Interviewer: The target is a DUF4252 domain-containing protein from Tenacibaculum.

Target sequence: MKKLFFLATLFFSVVSYSQIEFVESTKVDIVGQVEFVYLEKVGDNESYNLFYKNINNPINEYVFFSFNNTDNDVEKLHQIMLRGFEEMPRNKFQIKANGDVIFFKYERGDDGEMRMQIQQYVSRDPDVMTVSKFLTLSEVNKLFQK

Starting minibinder: DENMALVIRVSMVIFKAKRAAEEGGDLEKLLEILQKAYEVLEKRGSDFEDMKDQKELIRILKKEIRKLMQ

Backbone model:
Amino acid sequence: MKKLFFLATLFFSVVSYSQIEFVESTKVDIVGQVEFVYLEKVGDNESYNLFYKNINNPINEYVFFSFNNTDNDVEKLHQIMLRGFEEMPRNKFQIKANGDVIFFKYERGDDGEMRMQIQQYVSRDPDVMTVSKFLTLSEVNKLFQK
Amino acid sequence: DENMALVIRVSMVIFKAKRAAEEGGDLEKLLEILQKAYEVLEKRGSDFEDMKDQKELIRILKKEIRKLMQ
Repeated sequence: MKKLFFLATLFFSVVSYSQIEFVESTKVDIVGQVEFVYLEKVGDNESYNLFYKNINNPINEYVFFSFNNTDNDVEKLHQIMLRGFEEMPRNKFQIKANGDVIFFKYERGDDGEMRMQIQQYVSRDPDVMTVSKFLTLSEVNKLFQK
Repeated sequence: DENMALVIRVSMVIFKAKRAAEEGGDLEKLLEILQKAYEVLEKRGSDFEDMKDQKELIRILKKEIRKLMQ
């Protein structure tokens, strides 16, 4: 029975594809964007997607993770990202978003400013990890319209 | 913009199809989904670089799925 539920979820995704043009025309609101990284609100149900270009792929592949804003989660996500710019951690921050594990890696650039990269393992192959470009503090704030 | 919004929607489809194929999903249905996504990009008819790349990603994934069906 759990496999049938998983297949039903997959078929729901198929239905969502069939309605791609409909959803585009009526239900998606871009909250904020910087080059290659997009935060969008989907519908009226406080569902959000964060998309980023996977810079590990020479072809322009976009990947994403989803979350719901049921407990001020958009602001919580923003504050988690900002905390790394302050703390300058050597280890990645880790969050869980709808069953997906997302990492935030912080690194000082050649100009001496901290930058953050979003990372996600999206395949059973543990050597396959998608990564965003490194974002400055200003870019992270712009993504959340701050 | 409308072109980038379409790229994002198609990218979501490609990403979900790739994961579903790895997890033992219905490969014939995934090929149908990917073909429809390809046709949506073709109907838009833009030279937008990201759209060309989505078409190429679809071709690659369809080829991989067909190999799994052998």

Designer: Every structure and binding outcome here comes from computation rather than measurement.

Interviewer: The first variant is Asp50Asn+Leu57Met. In binder helix 3, Asp50 hydrogen-bonds to target Asn60, and Leu57 rests against target Ile59 and Glu61. What happens?

Designer: It ranks worse, so the starting design stays. The model cannot place the variant reliably, leaving no contacts to show which substitution is responsible.

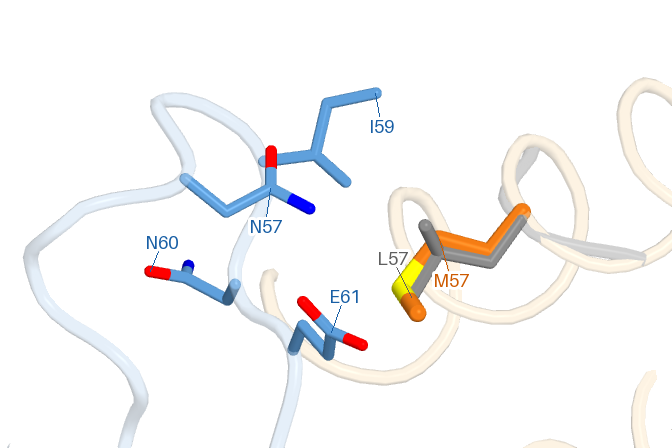
Leu57Met, laid onto the earlier design's pose, with the old side chain gray, the new one orange, and target Asn57, Ile59, Asn60 and Glu61 blue. Only one of the repeated predictions is pictured each time, with dashes for its possible hydrogen bonds; the discussion ignores those that don't recur across predictions.

Interviewer: What about Ile60Met, where the helix 3 isoleucine only grazes target Ile59?

Designer: Predicted binding is essentially unchanged, and the substitution is not kept. The pose shifts, but methionine makes the same marginal contact, suggesting that neither hydrophobic side chain contributes much.

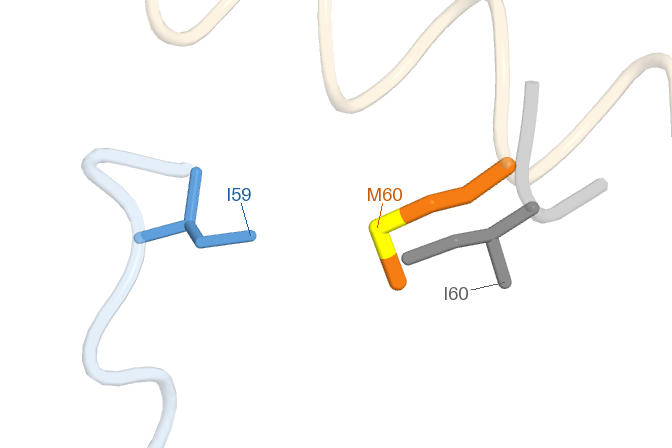
Ile60Met beside target Ile59.

Interviewer: Ala5Asn+Ser11Met changes helix 1. Ala5 has no consistent partner, while Ser11 lies against target Tyr62.

Designer: That ranks far worse and is dropped. No dependable pose emerges. Methionine may be too large beside Tyr62, or asparagine may weaken the helix.

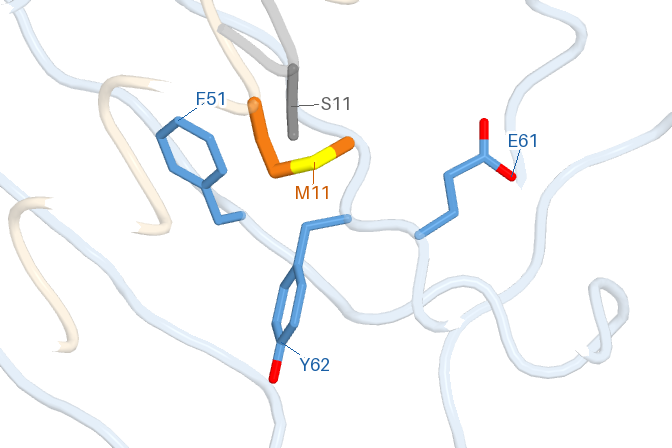
Ser11Met with target Phe51, Glu61 and Tyr62.

Interviewer: And Leu6Lys+Phe15Trp, on the same helix? Leu6 brushes target Glu24, and Phe15 sits against target Val63, Phe64 and Val122.

Designer: By the model, it is far less likely to bind, so the starting design remains. Its placement is uncertain. Tryptophan might crowd that hydrophobic patch, but its effect cannot be separated from the lysine's.

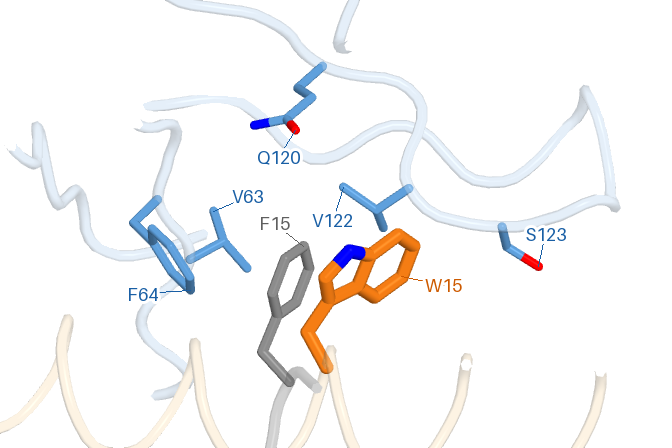
Phe15Trp, laid onto the earlier design's pose, near target Val63, Phe64 and Val122.

Interviewer: Met12Lys replaces a helix 1 methionine that touches target Phe51 and Phe64.

Designer: Predicted binding is greatly improved, making this the best design so far. Lys12 keeps both aromatic contacts and forms a salt bridge with target Glu40. Lysine probably suits this spot because its hydrocarbon stem can lie along the rings while its charged tip reaches the acid. Binder Arg9 gives up its own bridge to Glu40 and hydrogen-bonds to the backbone of target Glu24, while binder Ala5 and Ile8 gain contact with target Val28.

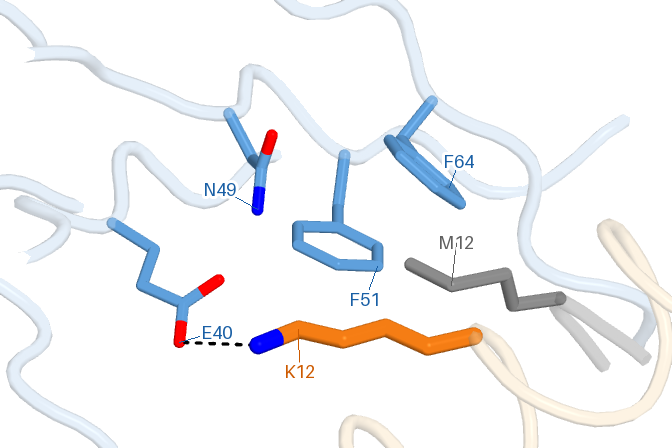
Met12Lys with target Glu40, Phe51 and Phe64.

Interviewer: How does Val7Ile+Leu57Lys compare with that? Val7 touches target Tyr62, and Leu57 still meets target Ile59 and Glu61.

Designer: It underperforms badly in silico and is discarded. The model finds no convincing arrangement. Lysine might seem a natural partner for Glu61, but leucine may better suit the hydrophobic Ile59. Added bulk at position 7 could also contribute.

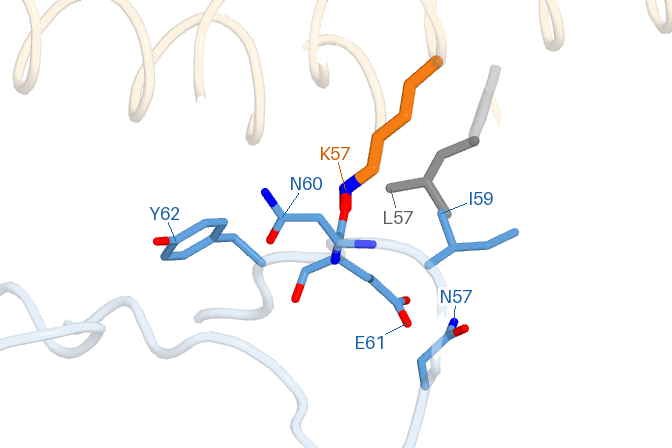
Leu57Lys near target Ile59, Asn60 and Glu61.

Interviewer: What does Ala5Gly do, now that the alanine touches target Val28?

Designer: It ranks far worse, so alanine stays. Glycine makes no consistent contact, binder Ile8 loses target Val28, and binder Arg9 loses target Thr26, including a backbone hydrogen bond. Removing the methyl group probably costs both packing and helix stability.

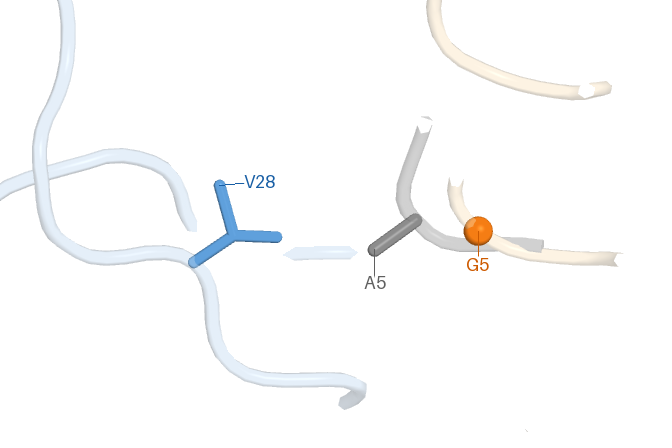
Ala5Gly beside target Val28.

Interviewer: Consider Arg9Met+Glu23Leu+Val40Ala+Asp53Met. Arg9 hydrogen-bonds to the target backbone at Glu24 and Thr26 and touches Thr26 and Val28. Glu23 skims target Arg124. Val40, in helix 2, meets target Phe22 and Glu24. Asp53, in helix 3, touches target Ile59 and hydrogen-bonds to Asn60.

Designer: Predicted binding is sharply reduced, and none is kept. The pose is unreliable. Methionine cannot reproduce the hydrogen bonds of Arg9 or Asp53, a plausible cost, though no single substitution can be blamed.

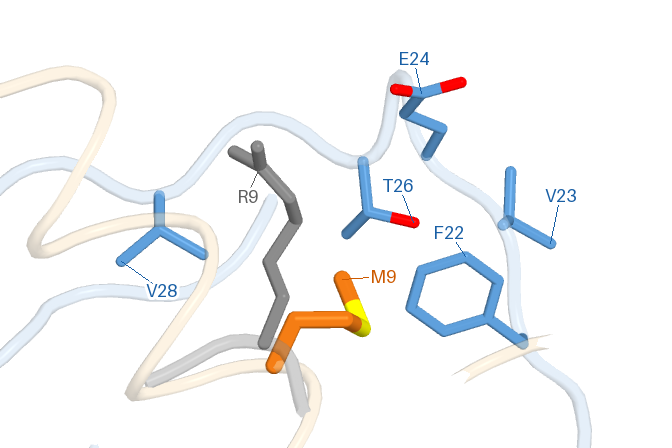
Arg9Met with target Glu24, Thr26 and Val28.

Interviewer: And Asn3His+Ala5Phe? Asn3, early in helix 1, has no regular partner, and Ala5 contacts target Val28.

Designer: The pair ranks far worse and is set aside. His3 stays unengaged, and Phe5 meets target Thr26 in a shifted pose. Binder Met4 trades target Tyr62 for Ile30, and binder Arg9 loses its hydrogen bonds to the target backbone. The large ring may push this end of the helix out of position.

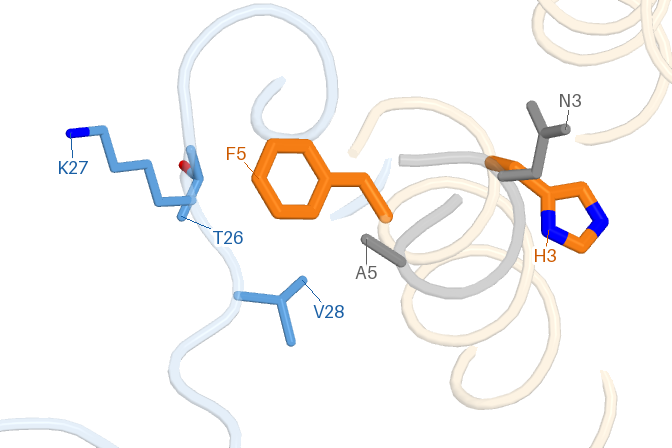
Asn3His+Ala5Phe with target Thr26, Lys27 and Val28.

Interviewer: Leu57Arg changes only the leucine next to target Ile59 and Glu61.

Designer: It is predicted to bind far more weakly, so leucine remains. No trustworthy pose results. This time the loss belongs to position 57, and together with the methionine and lysine variants it suggests a preference for a compact, branched hydrophobic side chain.

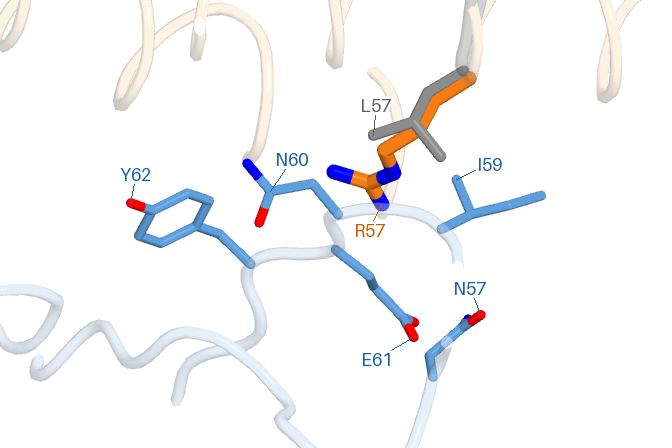
Leu57Arg near target Ile59, Asn60 and Glu61.

Interviewer: What about Ile8Leu? That helix 1 isoleucine lies against target Val28, Tyr38 and Phe51.

Designer: It ranks better and is carried forward with Lys12. Leu8 keeps Tyr38 and Phe51, leaves Val28, and reaches target Ile30 and Tyr62. Binder Met4 also gains Ile30, although binder Ala5 loses Val28 and Arg9 loses target Thr26. Moving the branch outward probably fits this aromatic patch better.

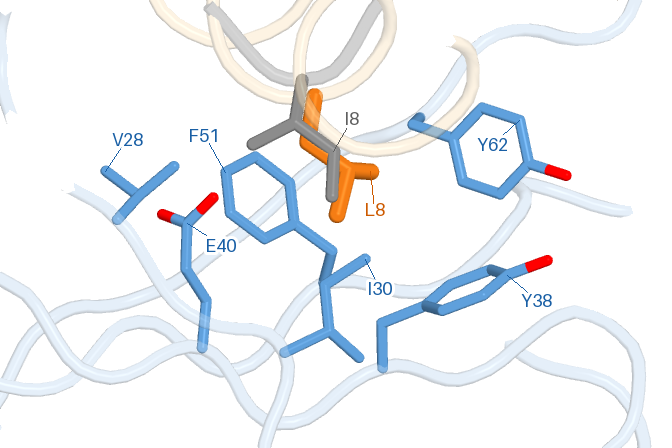
Ile8Leu among target Val28, Ile30, Tyr38, Phe51 and Tyr62.

Interviewer: Val13Leu alters a helix 1 valine that contacts target Phe22.

Designer: Predicted binding is reduced, and valine stays. Leucine touches the same ring, so the contacts do not explain the loss.

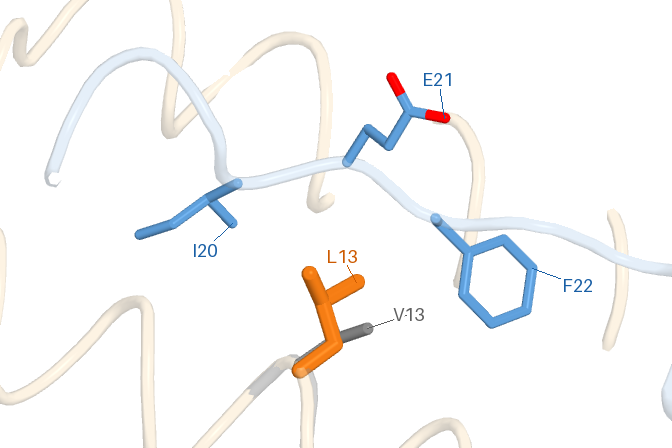
Val13Leu with target Ile20, Glu21 and Phe22.

Interviewer: How about Phe15Gln+Gly25Ala? Phe15 covers target Val63, Phe64 and Val122, while Gly25 sits in a loop without a stable target contact.

Designer: This outperforms the best design so far in silico, and both substitutions are kept. Gln15 retains those neighbours and adds a hydrogen bond to the Phe64 backbone, while Ala25 remains unengaged. Binder Ala5 regains target Val28 and binder Glu22 meets target Arg124, but binder Met4 and Leu8 leave target Ile30, and binder Lys18 loses its bridge to target Glu61. An amide pairing with the target strand is a plausible benefit, though Ala25 may help too.

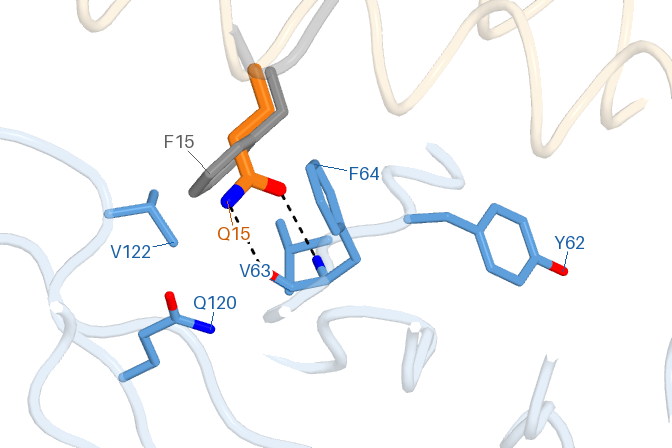
Phe15Gln with target Val63, Phe64 and Val122.

Interviewer: Consider Ala5Arg+Lys16Glu+Glu23Asp+Val40Ser. Ala5 touches target Val28, Lys16 meets target Ile20 and Phe64, Glu23 grazes target Ser13 and Arg124, and Val40 rests on target Phe22.

Designer: It is predicted to bind more tightly, so all four are carried forward. Arg5 and Glu16 keep their predecessors' partners. Asp23 lies against target Tyr17 and forms a salt bridge with Arg124. Ser40 retains Phe22 and hydrogen-bonds to target Glu24, which also gains contact with binder Leu6 and a salt bridge with binder Arg44. These polar pairings probably help, but the credit cannot be divided.

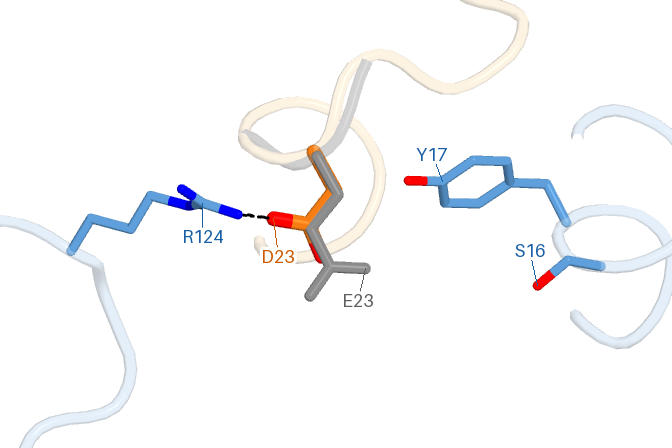
Glu23Asp with target Ser16, Tyr17 and Arg124.

Interviewer: What happens with Asn3Asp+Gln15Phe+Asp50Glu+Gln54Asn? Asn3 is unengaged, and Gln15 has its hydrophobic neighbours and its bond to target Phe64. Asp50 hydrogen-bonds to target Asn60 and Tyr62, and Gln54 to the Asn60 backbone.

Designer: It ranks far worse and is dropped. Asp3 still has no partner, Phe15 keeps the packing without the hydrogen bond, and Glu50 and Asn54 disengage. Binder Val7 and Ser11 lose target Tyr62, and binder Asp53 loses target Ile59, although binder Met4, Arg5 and Ile60 gain contacts. The helix 3 hydrogen bonds may depend on exact side-chain length, but the change at 15 confounds that reading.

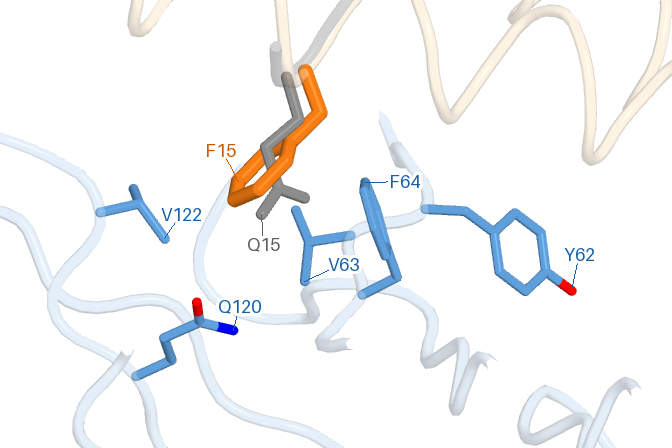
Gln15Phe with target Val63, Phe64 and Val122.

Interviewer: And Ser11Arg+Glu16Met? Ser11 adjoins target Tyr62, and Glu16 touches target Ile20 and Phe64.

Designer: The model makes it far less likely to bind, and neither is kept. The pose moves, with Arg11 touching target Phe51 and Tyr62 and Met16 retaining only Ile20. Binder Val7 and Asp50 both lose Tyr62. As with the earlier methionine, a long side chain at 11 may crowd that ring, though neither variant isolates the position.

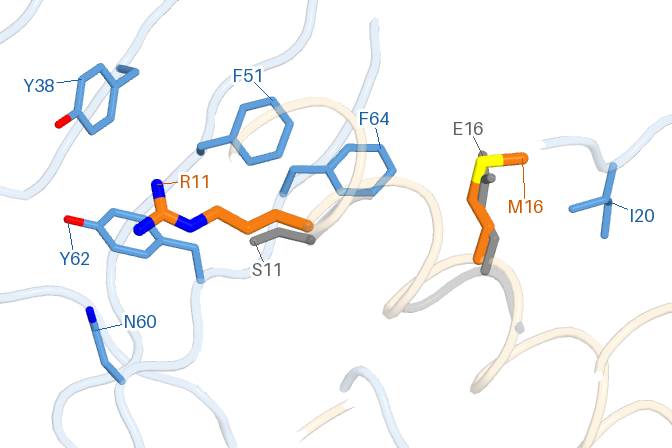
Ser11Arg+Glu16Met with target Ile20, Phe51, Tyr62 and Phe64.

Interviewer: Which design is best overall?

Designer: The one carrying Ala5Arg+Ile8Leu+Met12Lys+Phe15Gln+Lys16Glu+Glu23Asp+Gly25Ala+Val40Ser. It ranks far better than the start, and its interface is predicted with confidence.

Final sequence: DENMRLVLRVSKVIQEAKRAAEDGADLEKLLEILQKAYESLEKRGSDFEDMKDQKELIRILKKEIRKLMQ

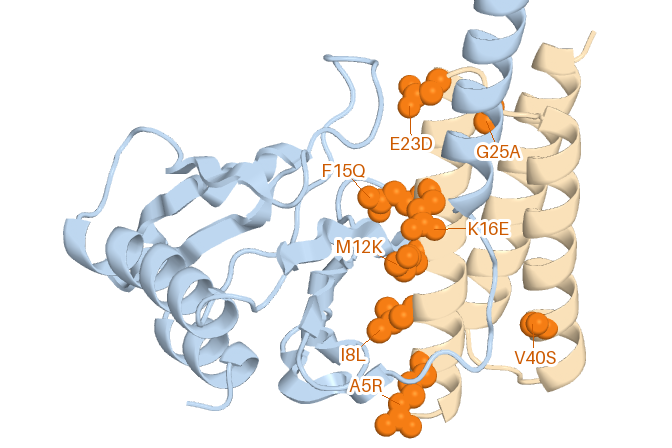
The final complex, with the target pale blue, the binder pale orange and side chains that differ from the start as orange spheres.

Interviewer: What does this target want from a binder?

Designer: The predictions favor a helix 1 that fits closely over target Tyr38, Phe51, Tyr62 and Phe64. The clearest evidence supports leucine at binder position 8, lysine at 12, and valine rather than leucine at 13, beside target Phe22. In the final model Lys12 keeps its aromatic contacts but binder Arg9 again holds the bridge to target Glu40, so lysine's advantage may not rest on that bridge alone. On helix 3, the predictions favor leucine at 57 against target Ile59.

With less certainty, because the substitutions come in groups, they favor a small serine at 11, glutamine at 15 to reach the target backbone, aspartate at 23 for target Arg124, and serine at 40 for target Glu24. They also favor retaining binder Arg9, along with Asp50, Asp53 and Gln54 around target Asn60.

The changes to avoid, by the model, are glycine at 5, a positive charge at 57 and, more tentatively, an aromatic ring at 5, long side chains at 11 and altered lengths in the hydrogen-bonding side chains of helix 3.